Side-chain variation at a nanobody interface with translation initiation factor IF-1

The target was translation initiation factor IF-1, with the sequence: MSKSEVIEVEAQVVQALPNTMFRCEFELGGKKHMVLTHIAGRLRKNFIRILPGDNVRLELSPYDLTRGRITRRL

The starting binder was a nanobody of 123 residues, with the sequence: EVQLVESGGGVVQPGGSLRLSCAASGFTVSENFMYWYRQAAGIERELIAAITKDGSTNYVDSVKGRFTISRDNSENTMYLQMNSLRAEDTGLYYCARLELDREGGKNILNLIWGQGTLVTVSS

Computed backbone of the complex, before any changes:
Amino acid sequence: MSKSEVIEVEAQVVQALPNTMFRCEFELGGKKHMVLTHIAGRLRKNFIRILPGDNVRLELSPYDLTRGRITRRL
Amino acid sequence: EVQLVESGGGVVQPGGSLRLSCAASGFTVSENFMYWYRQAAGIERELIAAITKDGSTNYVDSVKGRFTISRDNSENTMYLQMNSLRAEDTGLYYCARLELDREGGKNILNLIWGQGTLVTVSS
């Protein structure tokens, strides 16, 4: 359960997946770290299209560093 | 100086149990996001469990129900209780502390690792 504390990072979309999910990557300790993400409802409601290669802003849960939410296309 | 020292690894038969310890110095465990990772031969380290500042926990599916992460704030130590061990649990187990730096208006994430403790599950 995320409770107010999220970690905001910038990442690159590597792969689009079904159900508006995306595999993204960012550097963690100098190595690429893969994150499974879903798109924020606001982006979906505004028909923001996310494509492989895009730079995005993510909210990571500190409870599970392998999962996140795309909040903005950069 | 920030240090993490894992202990408690060893050789155990399938179905057995081990308790790993992660003694921390240079920071307070309960004020940080803390993790257990493991690394099998030829594979990247994988996250297996997390404990947050408020004590909430999370596990990957492969260990859920068998492993329990916990901490003892009076000893500044985090633990991993591993039950019902399987051969695929064999590997080097690391504790880690999330470090967050801000650089150029964005967050830079790092993990501070211990040396690892070896767990071998074999019959």

The site combined strand residues of the target (Ile7 to Glu10 and Phe26 to Leu28) with helical Glu5, Gly29 in a loop, and a further loop from Pro62 to Leu65. It thus presented hydrophobic side chains alongside acidic ones. All structures and binding effects described here were computed, and none was measured experimentally. Residues were numbered sequentially along each chain, without an antibody numbering scheme.

In the starting complex, the binder's CDR1 and CDR2 loops met Glu5 and the Pro62 loop of the target, while CDR3 lay against the strands. Each variant was made from, and compared with, the best design up to that point, called the template.

Mutation of Lys106 to Asp in CDR3 was predicted to make binding much weaker. The lysine had rested against target Glu10, and the variant could not be placed reliably on the target. A carboxylate in place of a positive charge probably repelled the glutamate. The starting design remained the template.

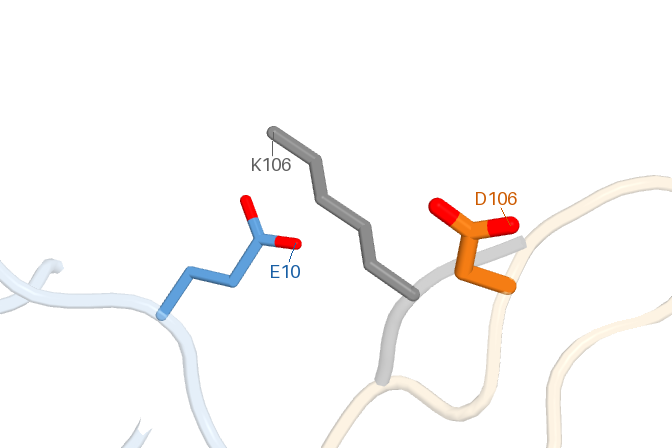
Binder Lys106 to Asp beside target Glu10, with the old side chain in gray, the new one in orange and the target residue in blue. These views use one predicted model apiece and draw its polar contacts as dashes; the description keeps to bonds found in a majority of the models.

In models of the complex, the variant combining Phe33 to Pro with Asn58 to Tyr bound far less favorably than the template. Phe33 had packed against target Glu5 and Pro62, while Asn58 had touched target Tyr63 and hydrogen-bonded to its backbone. No dependable binding geometry emerged. Proline may have removed packing surface or distorted CDR1, but its effect could not be separated from that of the tyrosine.

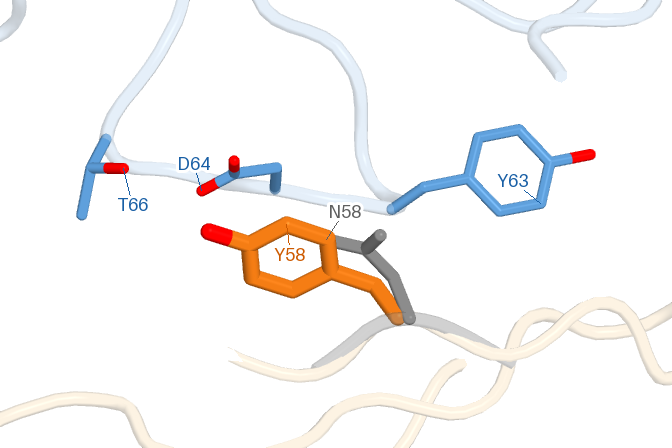
Binder Asn58 to Tyr near target Tyr63, Asp64 and Thr66, with the variant superimposed on the template's pose.

Leu98 to Ile together with Leu109 to Asn lowered predicted binding. Leu98 had only grazed target Ile7, whereas Leu109 had sat among target Ile7, Val9, Phe26 and Leu28, with a main-chain hydrogen bond to Gly29. A polar amide would plausibly suit this hydrophobic patch poorly, although the new contacts were uncertain and neither mutation was tested alone.

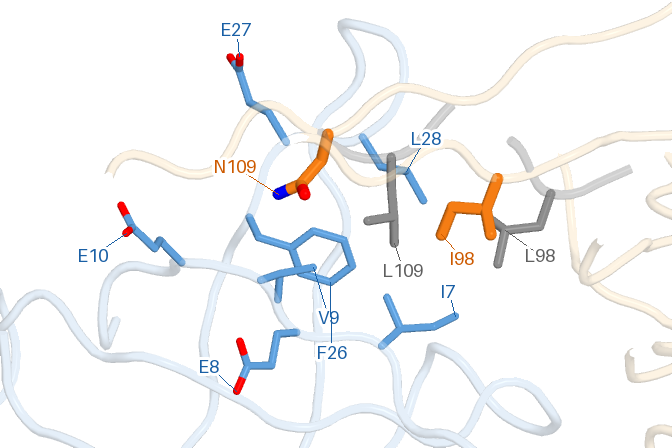
Binder Leu109 to Asn and Leu98 to Ile, with target Ile7 through Glu10 and Phe26 through Leu28.

With Thr52 to Arg and Asn110 to Asp, computed binding deteriorated relative to the template. Thr52 had lain against target Tyr63, and Asn110 had brushed target Leu28 and Gly29. Both mutations introduced charge beside uncharged surface, a possible cost that could not be examined because the variant's placement was unreliable.

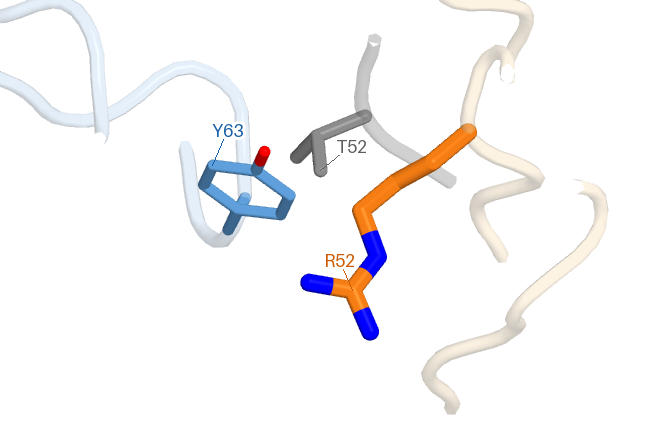
Binder Thr52 to Arg beside target Tyr63.

For Asn58 to Tyr paired with Asn107 to His, modelled binding was lower. The asparagines had formed hydrogen bonds to the target backbone, at Tyr63 and Glu8 respectively. Larger rings might not reproduce the geometry of those bonds, but the complex was too uncertain to show whether either survived.

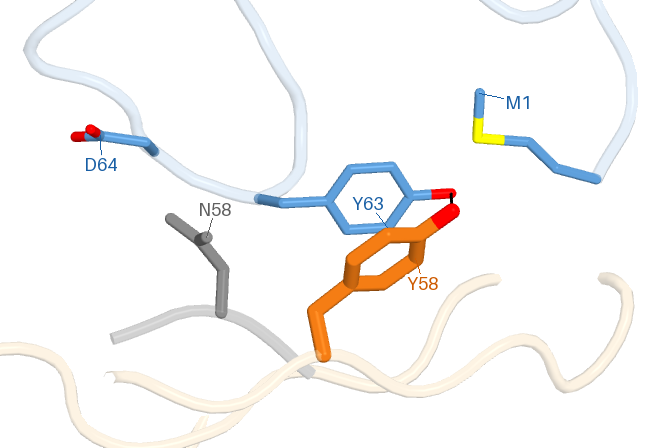
Binder Asn58 to Tyr with target Met1, Tyr63 and Asp64.

Phe33 to Asp was predicted to weaken binding greatly. It replaced the ring that had covered target Glu5 and Pro62 with a short acidic side chain, and no well-defined complex resulted. Lost packing on the proline and repulsion from the glutamate were both likely contributors.

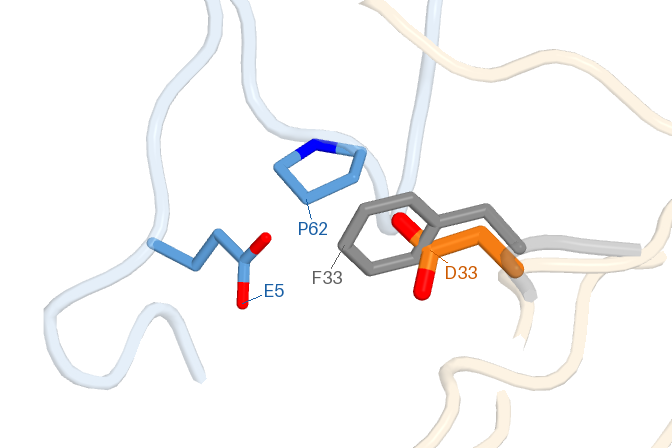
Binder Phe33 to Asp near target Glu5 and Pro62, with the variant overlaid on the template's pose.

When modelled with the target, the variant carrying Asn110 to Ser and Leu111 to Ile bound less favorably than the template. Asn110 had been marginal to the interface, while Leu111 had packed against target Leu28. Branching closer to the backbone might have disturbed that fit, but without a trustworthy structure the cause remained open.

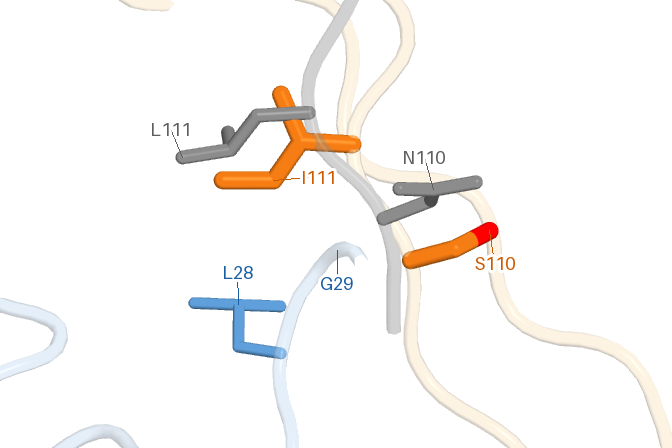
Binder Leu111 to Ile and Asn110 to Ser beside target Leu28 and Gly29.

Thr52 to Gln with Lys106 to Glu sharply lowered predicted binding. The original residues had contacted target Tyr63 and Glu10 respectively, and the new ones could not be located with confidence. The result agreed with the earlier acidic mutation at position 106, again suggesting repulsion from Glu10, although the glutamine may also have contributed.

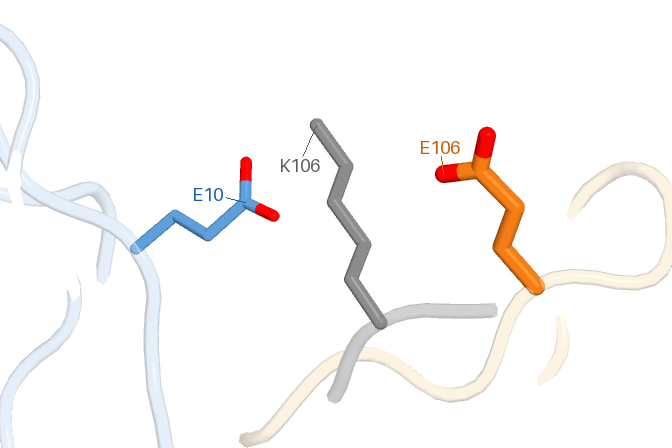
Binder Lys106 to Glu beside target Glu10, with the variant superimposed on the template's pose.

With Phe33 to Tyr and Leu111 to Arg, computed binding deteriorated severely. One mutation added a hydroxyl to the ring facing target Glu5 and Pro62, and the other put a charge where leucine had met target Leu28. Either could have spoiled a nonpolar contact, and the variant's binding mode was unresolved.

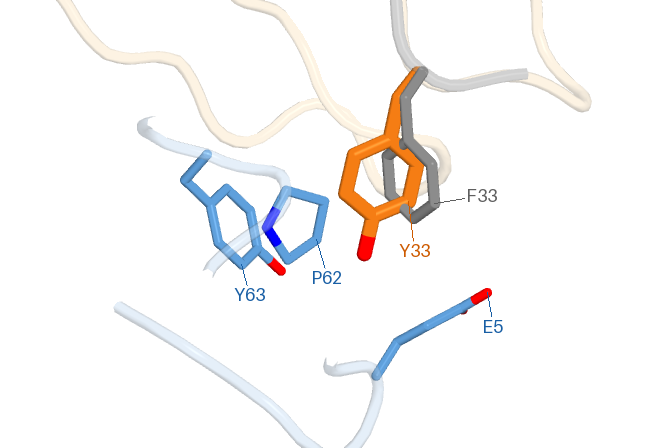
Binder Phe33 to Tyr near target Glu5, Pro62 and Tyr63, with the variant overlaid on the template's pose.

For Tyr35 to Phe combined with Ser56 to Asp, predicted binding was much lower. Tyr35 had hydrogen-bonded to the backbone of target Pro62 and touched Leu65, while Ser56 had rested on target Tyr63. The new arrangement was uncertain, but phenylalanine lacked the hydroxyl for that bond, and aspartate added charge beside an aromatic ring. The template was still the starting design.

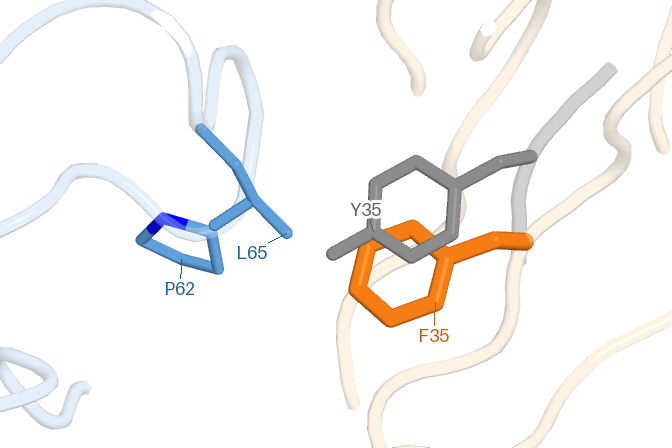
Binder Tyr35 to Phe with target Pro62 and Leu65.

Thr52 to Ile together with Leu100 to Ile was predicted to make binding much stronger. Where threonine had touched only target Tyr63, Ile52 also reached Pro62, and Ile100 turned a glancing contact with target Ile7 into packing. Elsewhere, binder Phe33, Leu47 and Leu111 gained contacts with target Ile7, Asp64 and Leu65 respectively. Binder Asn58 lost its hydrogen bond to the Tyr63 backbone, and Leu109 its contact with target Leu28. Better nonpolar packing apparently outweighed these losses, though neither mutation could be credited alone. This variant became the template.

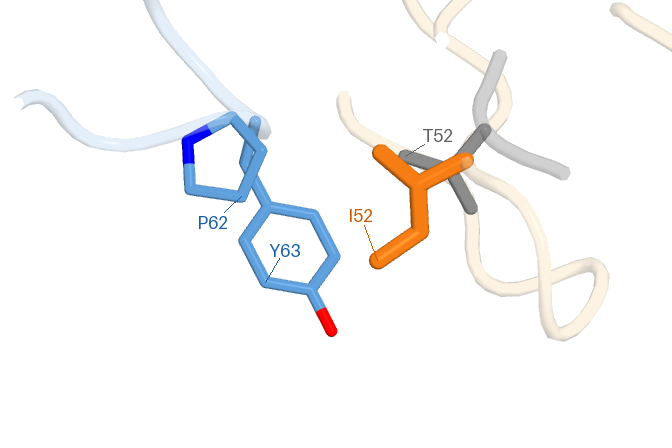
Binder Thr52 to Ile beside target Pro62 and Tyr63.

In the modelled complex, the Asp54 to Gln variant bound about as favorably as the new template. Aspartate had scarcely reached target Ser2, whereas glutamine lay against target Glu5 and hydrogen-bonded to it. The cost of ordering and desolvating a flexible side chain may have offset this bond. The mutation was not retained.

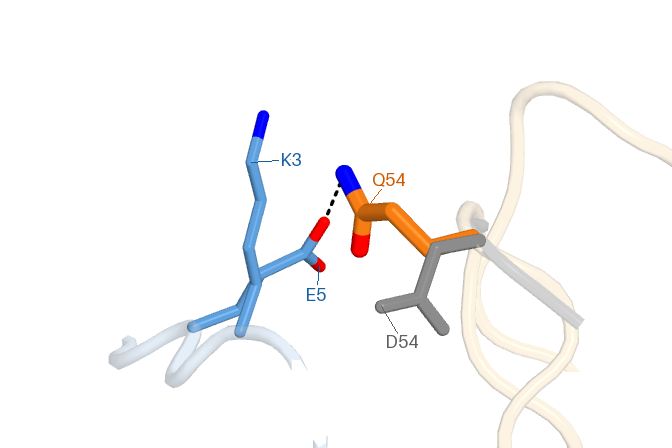
Binder Asp54 to Gln near target Lys3 and Glu5, with the template superimposed on the variant's pose.

Lys106 to Arg kept predicted binding roughly steady. In this template the lysine both packed against target Glu10 and formed a salt bridge with it. Arginine kept the bridge without the packing, and binder Ser56 gained a hydrogen bond to target Tyr63. Positive charge therefore seemed to matter more than the group carrying it, and lysine was kept.

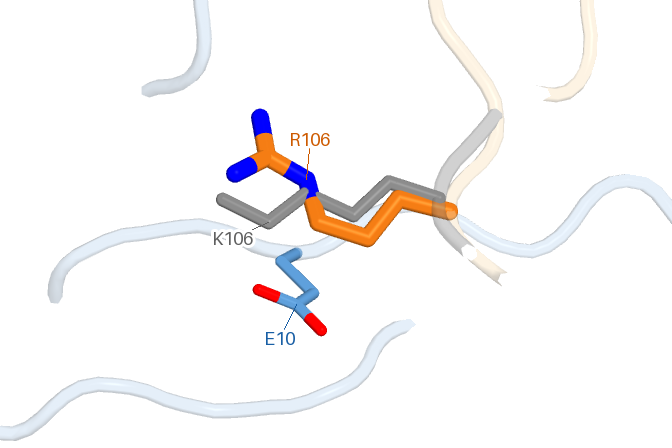
Binder Lys106 to Arg beside target Glu10.

With Tyr35 to Phe alone, computed binding deteriorated relative to the template. The ring still met target Leu65, but the hydrogen bond to the backbone of target Pro62 disappeared. Because only a hydroxyl had been removed, that bond was the likeliest source of the difference. Tyrosine stayed in place.

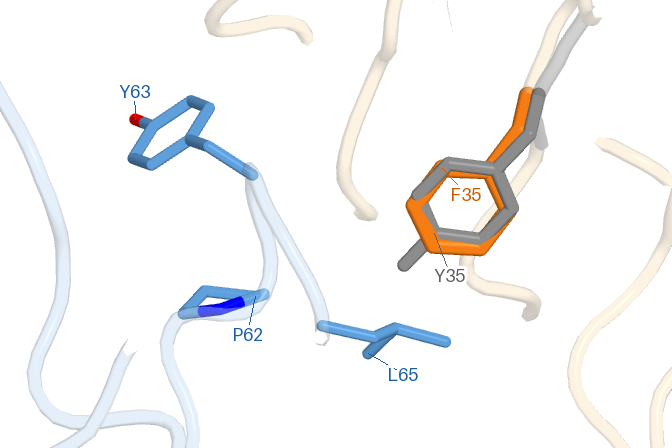
Binder Tyr35 to Phe with target Pro62, Tyr63 and Leu65.

For Asp54 to Ser, predicted binding was higher. The faint contact with target Ser2 gave way to hydrogen bonds to target Glu5 from both the serine's backbone and its side chain. Glutamine had also removed the negative charge and bonded to Glu5 without benefit, so the gain more plausibly reflected serine's small size and the backbone bond. Ser54 was carried forward.

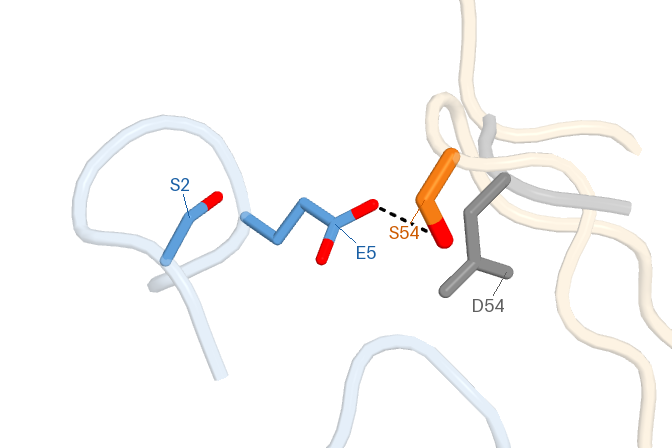
Binder Asp54 to Ser near target Ser2 and Glu5.

Lys53 to Arg combined with Asp101 to Arg was predicted to strengthen binding. Arg53 hydrogen-bonded to the backbone of target Ser4, as lysine had in the template, and position 101 made no persistent target contact before or after. The contacts thus did not explain the gain, although a more positive binder might have complemented the acidic site. Both mutations entered the template.

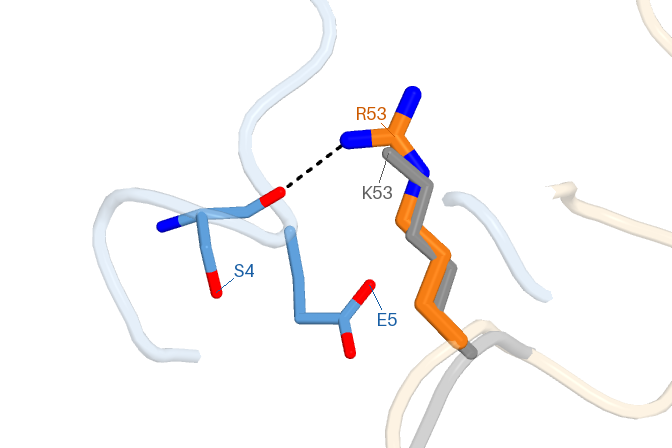
Binder Lys53 to Arg beside target Ser4 and Glu5.

In models of the complex, the variant with Glu103 to Arg and Asn110 to Thr bound about as favorably as the template. Neither residue at position 103 engaged the target steadily, and threonine rested on target Gly29 as asparagine had. Added positive charge was evidently not always useful, and the pair was not adopted.

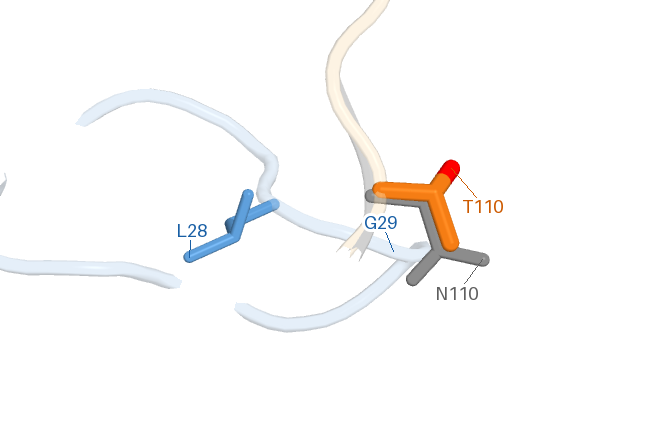
Binder Asn110 to Thr beside target Leu28 and Gly29.

The best design overall carried Thr52 to Ile, Lys53 to Arg, Asp54 to Ser, Leu100 to Ile and Asp101 to Arg. Its interface was modelled with confidence, and its predicted binding was far better than that of the starting design.

Its sequence was: EVQLVESGGGVVQPGGSLRLSCAASGFTVSENFMYWYRQAAGIERELIAAIIRSGSTNYVDSVKGRFTISRDNSENTMYLQMNSLRAEDTGLYYCARLEIRREGGKNILNLIWGQGTLVTVSS

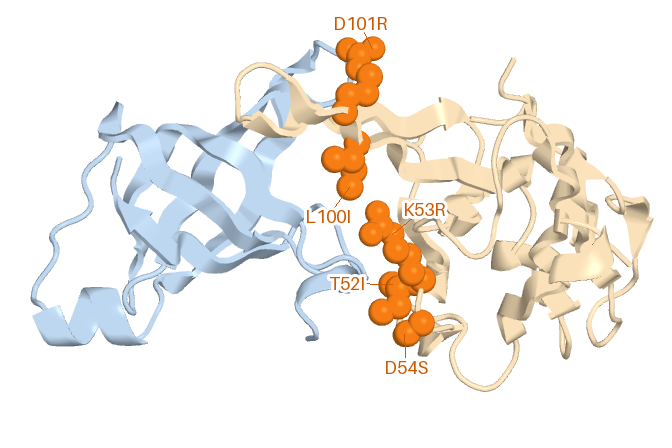
The whole final complex, with the target in pale blue, the binder in pale orange and the side chains that differ from the start as orange spheres.

Taken together, the predictions favored nonpolar side chains over the target's hydrophobic surfaces. Binder Phe33 and Ile52 covered target Pro62, with Ile52 extending to Tyr63, while binder Ile100, Leu109 and Leu111 between them covered target Ile7, Val9, Phe26, Leu28 and Leu65. Of these binder positions only 33 was varied alone, so support for the others rested on paired mutations and contacts. Around this core, the predictions favored the Tyr35 hydroxyl for the backbone of target Pro62, a small hydrogen-bonding residue at position 54 for target Glu5, and lysine or arginine at position 106 for target Glu10. Binder Arg53 and Asn107 supplied further bonds to the target backbone, and the arginines at 53 and 101 were favored as a pair.

The clearest changes to avoid, on these predictions, were acidic residues at binder positions 33 and 106 and removal of the hydroxyl at 35. With less certainty, the predictions also disfavored polar or charged replacements for the leucines at 109 and 111, long polar side chains at 52, and bulky rings in place of the asparagines at 58 and 107.